Designing a nanobody against Aeropyrum pernix uracil phosphoribosyltransferase

Target, uracil phosphoribosyltransferase (upp): MVAAVRVIGGETPLARYVLKVLRDRTTGFPEFRRYVRIAGSILAVYIAGELGWVEEEVETPLGAKAKELAPAGPVYLVGILGASLPMVEGFASMMPEARIALVAARRVEEPGRLKIEVYYSRLPRMFDGPAVVLDPMLATGKTVAEAVRLARDRGASKVVIGSIIASRQGVEYISSLYGDTPIYTLALDPELDENYFIVPGLGDAGDRALGVEP

Starting binder, a nanobody (VHH): EVQLLESGGGEVQPGGSLRLSCAASGFTFSSYRISWYRQAPGKQREWVSTITSGGSTDYAESVKGRFTISRDNAKNTLYLQMSSLRAEDTAVYYCARTYTWEVTYEGKTTEWETYDYWGQGTLVTVKP

Structure prediction before any mutation:
């Protein structure tokens, strides 16, 4: 099975508007952070279709009955620390009972290749529901792939990836490892530069969202 | 919707026996660790016993040898067989689905238990 990629910028003009704000070099960190949160909420609307739902009957103040939907069980958000913080909050605002797991990774020096190390995590021992891995920038895909592995190793039978911008290379990498893992992103950009930044991208999402320059 | 419903409580003389049941629905019962807890009037809720998905059991020292936890995965039911009951066993007994978080930092892992769903409880009274 080949990983399905949904590019939300082709499905709603609102995603394109969010991208305009985030890509604009003049957007300051409070507004950038706000729109990363909004991107997380948009992702929740689209990713909801991958999650499980059950019918539930409710009674309105008029005494009439209506059938609506509720989550079938627990839903987990796996945030890759840094710029994902506002994105996770935005997603969770749409599904308030979602449980939040966290992963922090850093680049590790290794001859001839990029290697990452997960140096901090807060994870359930078992994922007893779908897991949504959230990272604003799916660049090389290495950190996201590690988060997917951690969720799968802990029993997640369904994993979905959400990003603001994904690179073609990052999508291909994920597909090579996890071809049954859907990827939802606001934009799919064609390339990475020599420092593994997505181009045209939006720069450094962490620096722009958190208000701290290295 | 996850539900846990305890039953089987009642009054009993010292030295007597009771069997508590916990009917589970809304999740894959066989895949979860389930525990019994109890709360005596005016005291904090305390752990009594746990059974894992694989059937391994563990007990608080105060009940070891007197209580037996078991599960019937075909019936989605957890049991607590209590014998040699004492006045100190008087409490509301709850079943709970437990959930373990793991925090790992620089290669060191710490575990915490969180109880994500509880039953309403069933009262056990051991007469003086």
């Amino acid at each position: 099975m080949v990983a399905a990629v949904r590019v939300i910028g082709g499905e709603t003009p609102l995603a394109r508007y969010v991208l305009k704000v985030l890509r604009d070099r003049t957007t300051g960190f409070p507004e950038f952070r706000r729109y990363v949160r909004i991107a997380g909420s948009i992702l929740a609307v689209y990713i909801a279709g991958e999650l499980g739902w059950v019918e539930e009957e409710v009674e309105t103040p008029l005494g009439a009955k209506a059938k609506e939907l509720a989550p079938a069980g627990p839903v987990y958000l796996v945030g890759i620390l840094g710029a994902s913080l506002p994105m996770v909050e935005g997603f969770a605002s749409m599904m308030p009972e979602a449980r939040i797991a966290l992963v922090a990774a850093r680049r590790v020096e290794e001859p001839g290749r990029l290697k990452i190390e997960v140096y901090y995590s807060r994870l359930p021992r078992m994922f007893d529901g779908p897991a949504v891995v959230l990272d604003p920038m799916l660049a090389t895909g290495k950190t996201v792939a590690e988060a997917v592995r951690l969720a799968r190793d802990r029993g997640a039978s369904k994993v979905v990836i959400g990003s603001i911008i994904a690179s073609r290379q990052g999508v291909e990498y994920i597909s090579s490892l996890y071809g049954d893992t859907p990827i939802y992103t606001l934009a799919l950009d064609p390339e990475l530069d020599e420092n593994y930044f997505i181009v045209p991208g939006l720069g450094d999402a962490g620096d722009r969202a958190l208000g701290v320059e290295p | 919707e996850v539900q846990l419903l305890e039953s089987g409580g009642g009054e009993v003389q010292p030295g007597g026996s009771l069997r508590l049941s916990c009917a589970a629905s809304g999740f894959t019962f066989s895949s979860y660790r389930i525990s019994w807890y109890r709360q005596a009037p005016g005291k904090q809720r305390e752990w009594v016993s746990t059974i894992t998905s694989g059937g391994s059991t563990d007990y608080a020292e105060s009940v070891k040898g007197r209580f037996t936890i078991s599960r019937d995965n075909a019936k989605n039911t957890l049991y607590l067989q209590m014998s040699s009951l004492r006045a100190e066993d008087t409490a509301v007994y709850y079943c709970a689905r437990t959930y373990t978080w793991e925090v790992t930092y620089e290669g060191k892992t710490t575990e915490w238990e969180t109880y994500d769903y509880w039953g309403q409880g069933t009262l056990v009274t051991v007469k003086p």

The site considered here was made mostly of strands and loops. One stretch of the target ran from Y119 and Y120 through R122, L123 and P124 to R125, with the helical R154 nearby. Another part comprised the A72 to P74 loop, Y76, E97 and the R99 to A101 strand segment. Residues are numbered sequentially along each chain, not by an antibody scheme. All structures and binding outcomes below came from prediction, and none was measured.

1. The first round made the replacements T110I+T114E in the binder's CDR3, and the variant ranked as poorly as the start. One threonine became hydrophobic and the other acidic, but neither design could be placed reliably on the target, so there were no contacts to interpret. The starting sequence was kept.

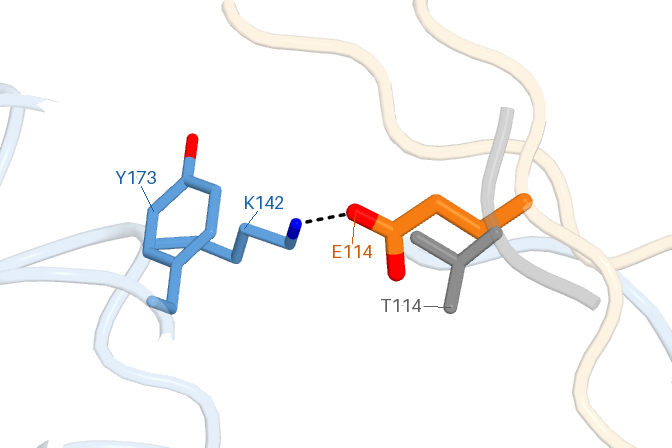
T114E near target K142 and Y173, with the old binder laid onto the new pose, the old side chain in gray, the new one in orange and target residues in blue. Each close-up shows one of several predicted models, with close polar atoms joined by dashes; the discussion ignores those that don't recur across predictions.

2. T104Y+E106W, also in CDR3, left the ranking just as low. Large aromatic side chains can bury a good deal of surface, but these two brought no dependable binding geometry, and they were dropped.

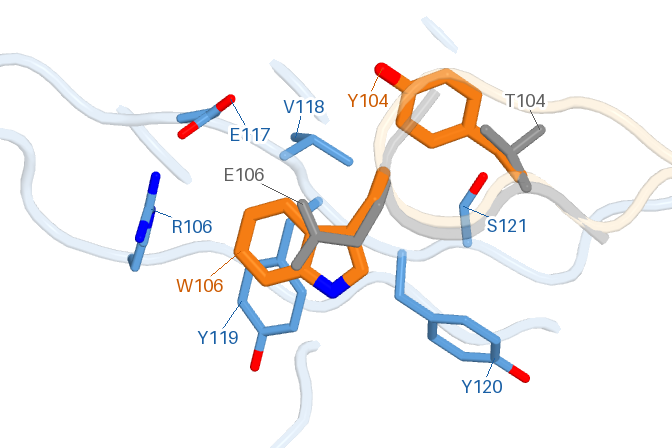
T104Y+E106W, shown with target R106 and E117 through S121.

3. T100E was tried alone in CDR3, and the calculation favored it no more than the start. With either threonine or glutamate here, the nanobody's position remained uncertain. The starting sequence was still the best design so far.

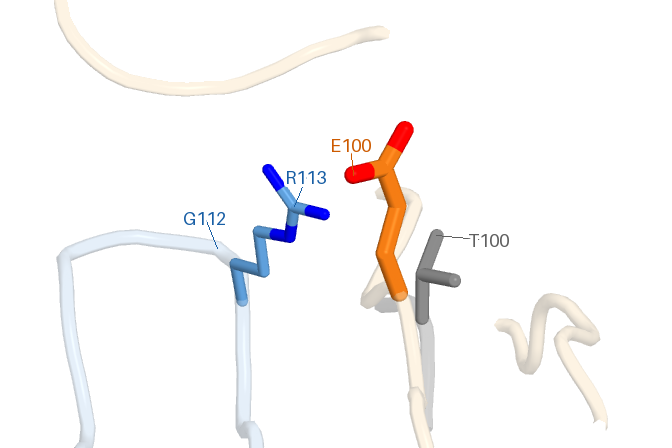
T100E near target G112 and R113, with the old binder laid onto the new pose.

4. V103E+T114E+Y115F, all in CDR3, was predicted to be advantageous. The nanobody now took up a defined pose, in which its E103 lay against target Y120 and formed a hydrogen bond with it, something a valine side chain cannot do. Binder E114 and F115 had no consistent partner on the target. The contacts suggested E103 as a contributor, although the round did not separate the three replacements. All were carried forward.

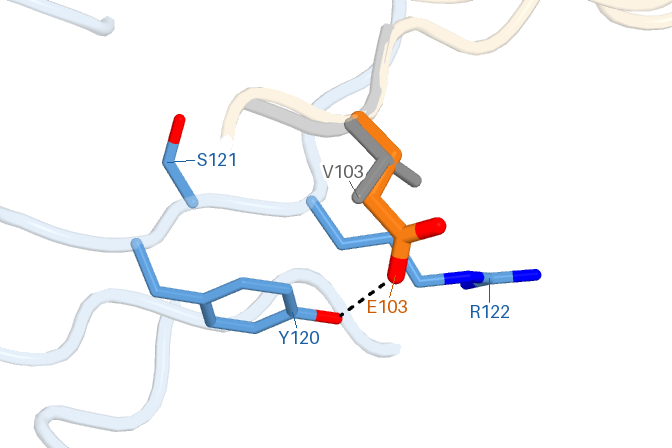
V103E, shown with target Y120, S121 and R122.

5. S31R in CDR1, combined with T100F+W101F+E114W in CDR3, gave a poorer predicted binder. Beforehand, binder S31 had hydrogen-bonded to the backbone of target A72, and binder T100 had rested against target R125, their backbones sharing a hydrogen bond. Binder W101 had nestled among target R99, I100, A101, R122, L123 and P124, while binder E114 had no regular contact. Afterward the pose was no longer reliable. Shrinking the well-surrounded tryptophan was a plausible cause, but so was the added bulk at the other positions. The set was discarded.

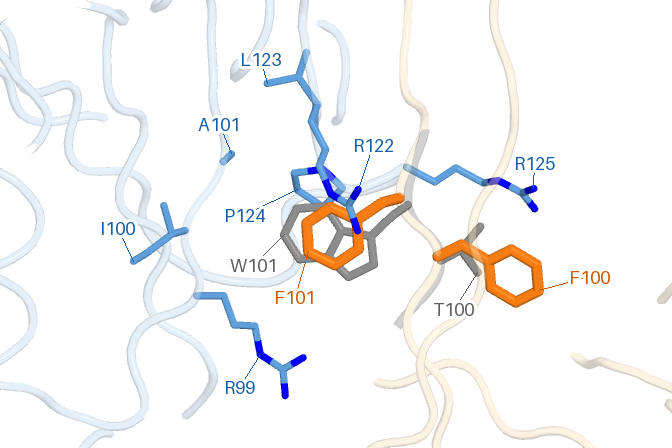
T100F+W101F, shown with target R99 to A101 and R122 to R125.

6. With T100E+E103V+E113K+F115Y in CDR3, predicted affinity rose. Binder E100 kept the backbone hydrogen bond and packing with target R125 and added a salt bridge to it. Binder V103 gave up the hydrogen bond to target Y120 but lay against both Y120 and R122, while binder positions 113 and 115 stayed out of lasting contact. Elsewhere, binder R33 gained a salt bridge to target D128, and binder W101 reached target Y76. The charge pair at position 100 offered a reasonable explanation, though T100E had done nothing alone in round 3, so any benefit apparently depended on the rest of the loop. This became the best design so far, differing from the start by T100E+E113K+T114E.

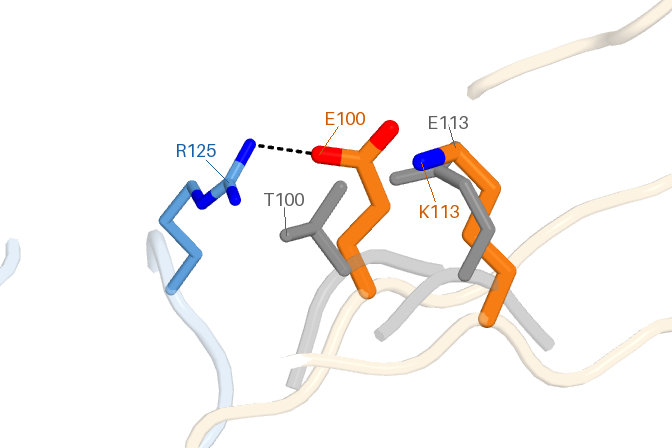
T100E+E113K, shown with target R125.

7. T50R in CDR2, together with E100T+E113K's lysine changed to tyrosine (K113Y) in CDR3, was disfavored by the calculation. The nanobody adopted a different pose. Its residue 100 left target R125, instead making backbone hydrogen bonds with target G112 and L114 and leaning on target R113. Binder positions 50 and 113 had no persistent contacts before or after. Losing the salt bridge may have mattered, but T100 had been compatible with the earlier pose in round 4, so the shift could not be assigned to it alone. The round 6 design was retained.

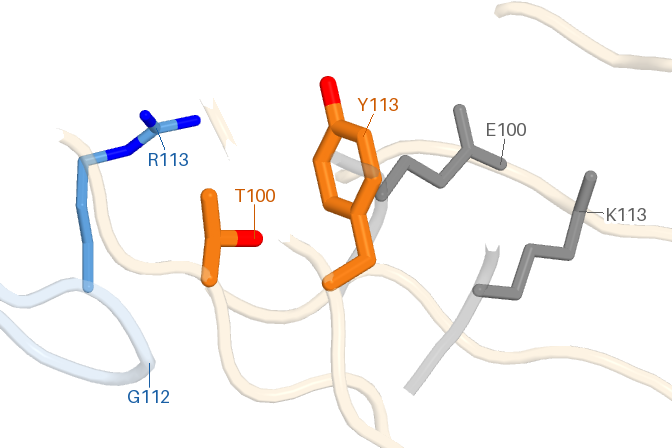
E100T+K113Y near target G112 and R113, with the old binder laid onto the new pose.

8. The framework replacements L5V+A60N were predicted to be tolerated, with about the same ranking. Neither position engaged the target in either form, which probably explained the indifference. The pair was not adopted.

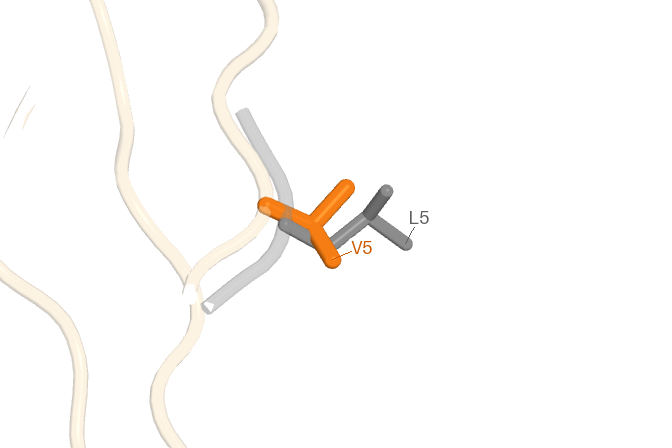
L5V, with no target residue close enough to be drawn.

9. Y32F+E102Q, in CDR1 and CDR3 respectively, ranked lower than the best design so far. Binder F32 sat against target G73 and P74 as the tyrosine had. Binder Q102 kept the backbone hydrogen bond with target L123, but the salt bridge to target R154 became a hydrogen bond, and the packing against target R125 disappeared. Binder E100 also lost its salt bridge to R125. Glutamine has nearly the shape of glutamate without its charge, so weaker pairing with these arginines was the likely cost, although Y32F could not be excluded. Neither replacement was kept.

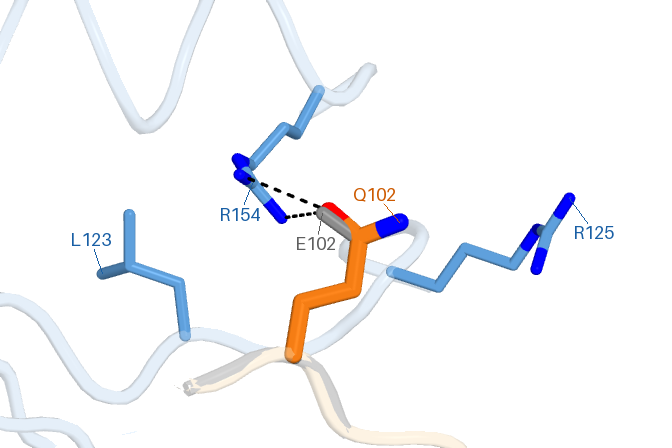
E102Q, shown with target L123, R125 and R154.

10. L5V+V103E, pairing a framework replacement with one in CDR3, ranked higher. Binder V103 had touched target Y120 and R122; E103 stayed against Y120 and restored the hydrogen bond to it. Binder Y105 also gained contact with target Y119. Binder position 5 remained out of contact, and L5V had been part of a neutral pair in round 8, so V103E was the probable source of the gain. By that reasoning, round 6 may have improved despite losing this glutamate. Both replacements entered the best design so far.

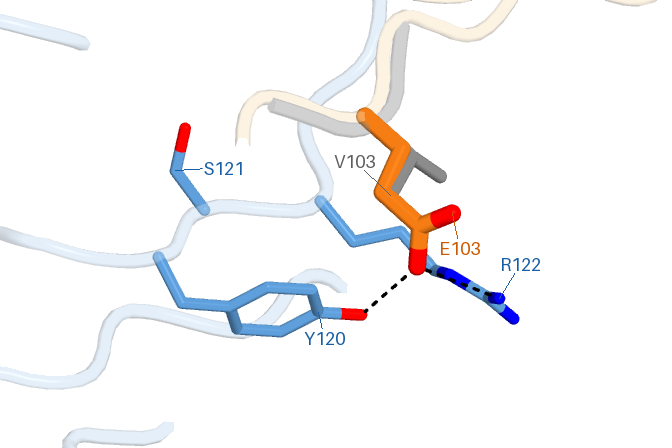
V103E, shown with target Y120, S121 and R122.

11. E61P+V63L in the framework, plus K113E in CDR3, left predicted affinity about level. None of these positions held a stable contact with the target, even when the charge at 113 was reversed. Binder Y32 gained a hydrogen bond to the backbone of target G73, while binder R33 lost its salt bridge to target D128. These changes may have offset each other or simply been minor. The round 10 design stayed.

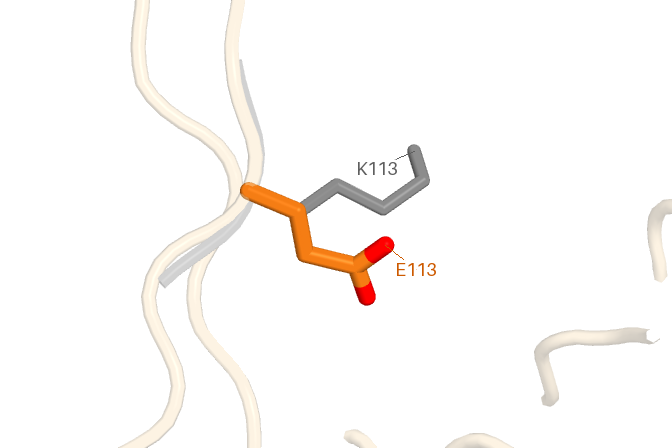
K113E, with no target residue near enough to be shown.

12. R45L+F67V, both in the framework, was neither favored nor disfavored. Neither position took a regular part in the interface, before or after. The salt bridge from binder R33 to target D128 was again lost without evident cost, suggesting that it contributed little. The replacements were set aside.

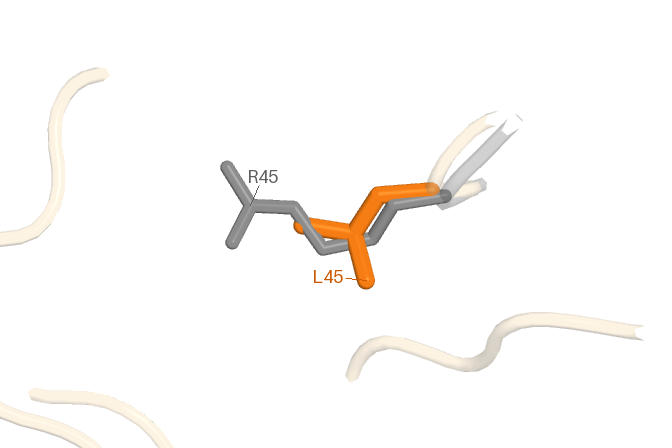
R45L, with no target residue close enough to be drawn.

13. P128S, at the binder's last framework residue, ranked about the same. Proline and serine alike made no sustained contact with the target, as might be expected at the end of the chain. The proline was retained.

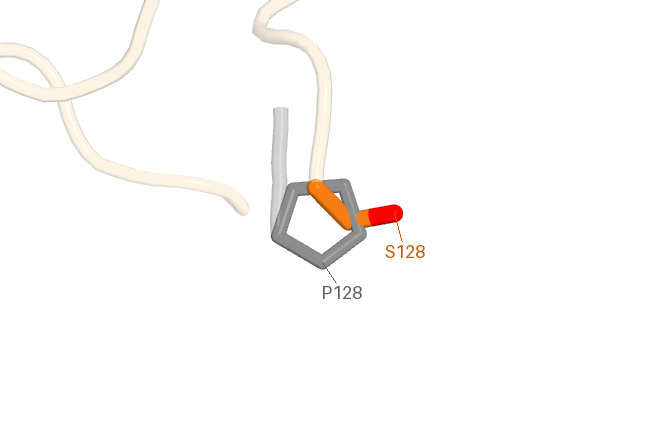
P128S, with no target residue near enough to be shown.

14. E102W, alone in CDR3, was predicted to be severely damaging. Binder E102 had combined a backbone hydrogen bond to target L123 with a salt bridge to target R154, and with tryptophan there the nanobody had no trustworthy placement. The indole could not supply the negative charge, and its bulk may also have disrupted the pairing of the backbones. That reading fitted round 9, where the similarly sized glutamine had preserved the pose in a lower-ranking design. The glutamate was kept.

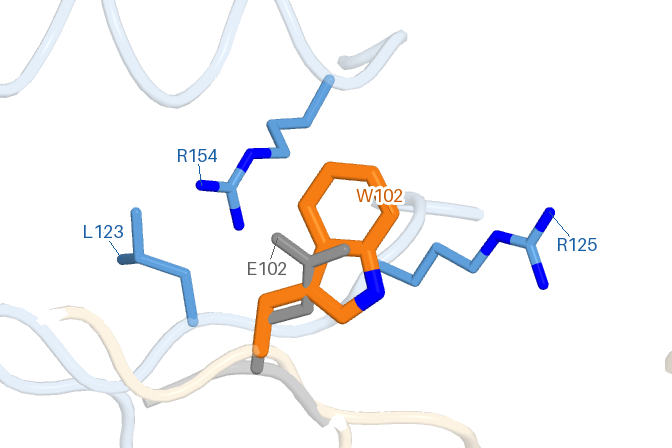
E102W, shown with target L123, R125 and R154.

The best design overall was that of round 10, which carried L5V+T100E+V103E+E113K+T114E. It ranked far higher than the start, and its interface was predicted with moderate confidence.

Final binder: EVQLVESGGGEVQPGGSLRLSCAASGFTFSSYRISWYRQAPGKQREWVSTITSGGSTDYAESVKGRFTISRDNAKNTLYLQMSSLRAEDTAVYYCARTYEWEETYEGKTTEWKEYDYWGQGTLVTVKP

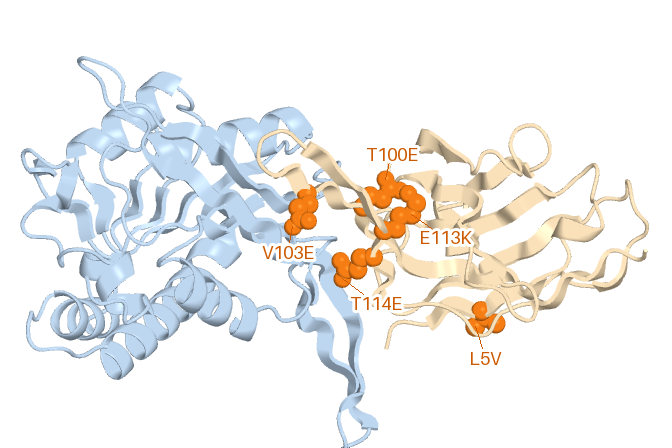
The whole final complex, with the target in pale blue, the binder in pale orange and the side chains that differ from the start as orange spheres.

For this target, the predictions favored a CDR3 that ran alongside target Y119 to R125 like an extra strand. Binder residues 100, 102, 104 and 106 made backbone hydrogen bonds with target R125, L123, S121 and Y119, respectively. Acidic side chains suited this arginine-rich surface. The evidence was strongest for binder E102 facing target R154, while grouped replacements supported binder E100 at target R125 and binder E103 as a hydrogen-bond partner for target Y120. A large aromatic, binder W101, occupied the patch between target R99 to A101 and R122 to P124, though it was never changed alone.

Other modelled contacts were not tested individually. Binder T28, S31, Y32 and Y99 covered the target's A72 to Y76 region. Salt bridges joined binder E106 to target R106, binder R97 to target E97, and binder D116 and E114 to target R99, although E114 had shown no regular contact when introduced.

The predictions argued against neutralizing or enlarging binder residue 102, and against adding bulk at binder positions 31, 100 and 114 while shrinking W101. The framework replacements appeared to matter little. What the calculation favored was a CDR3 with glutamates at 100, 102 and 103 around an intact W101.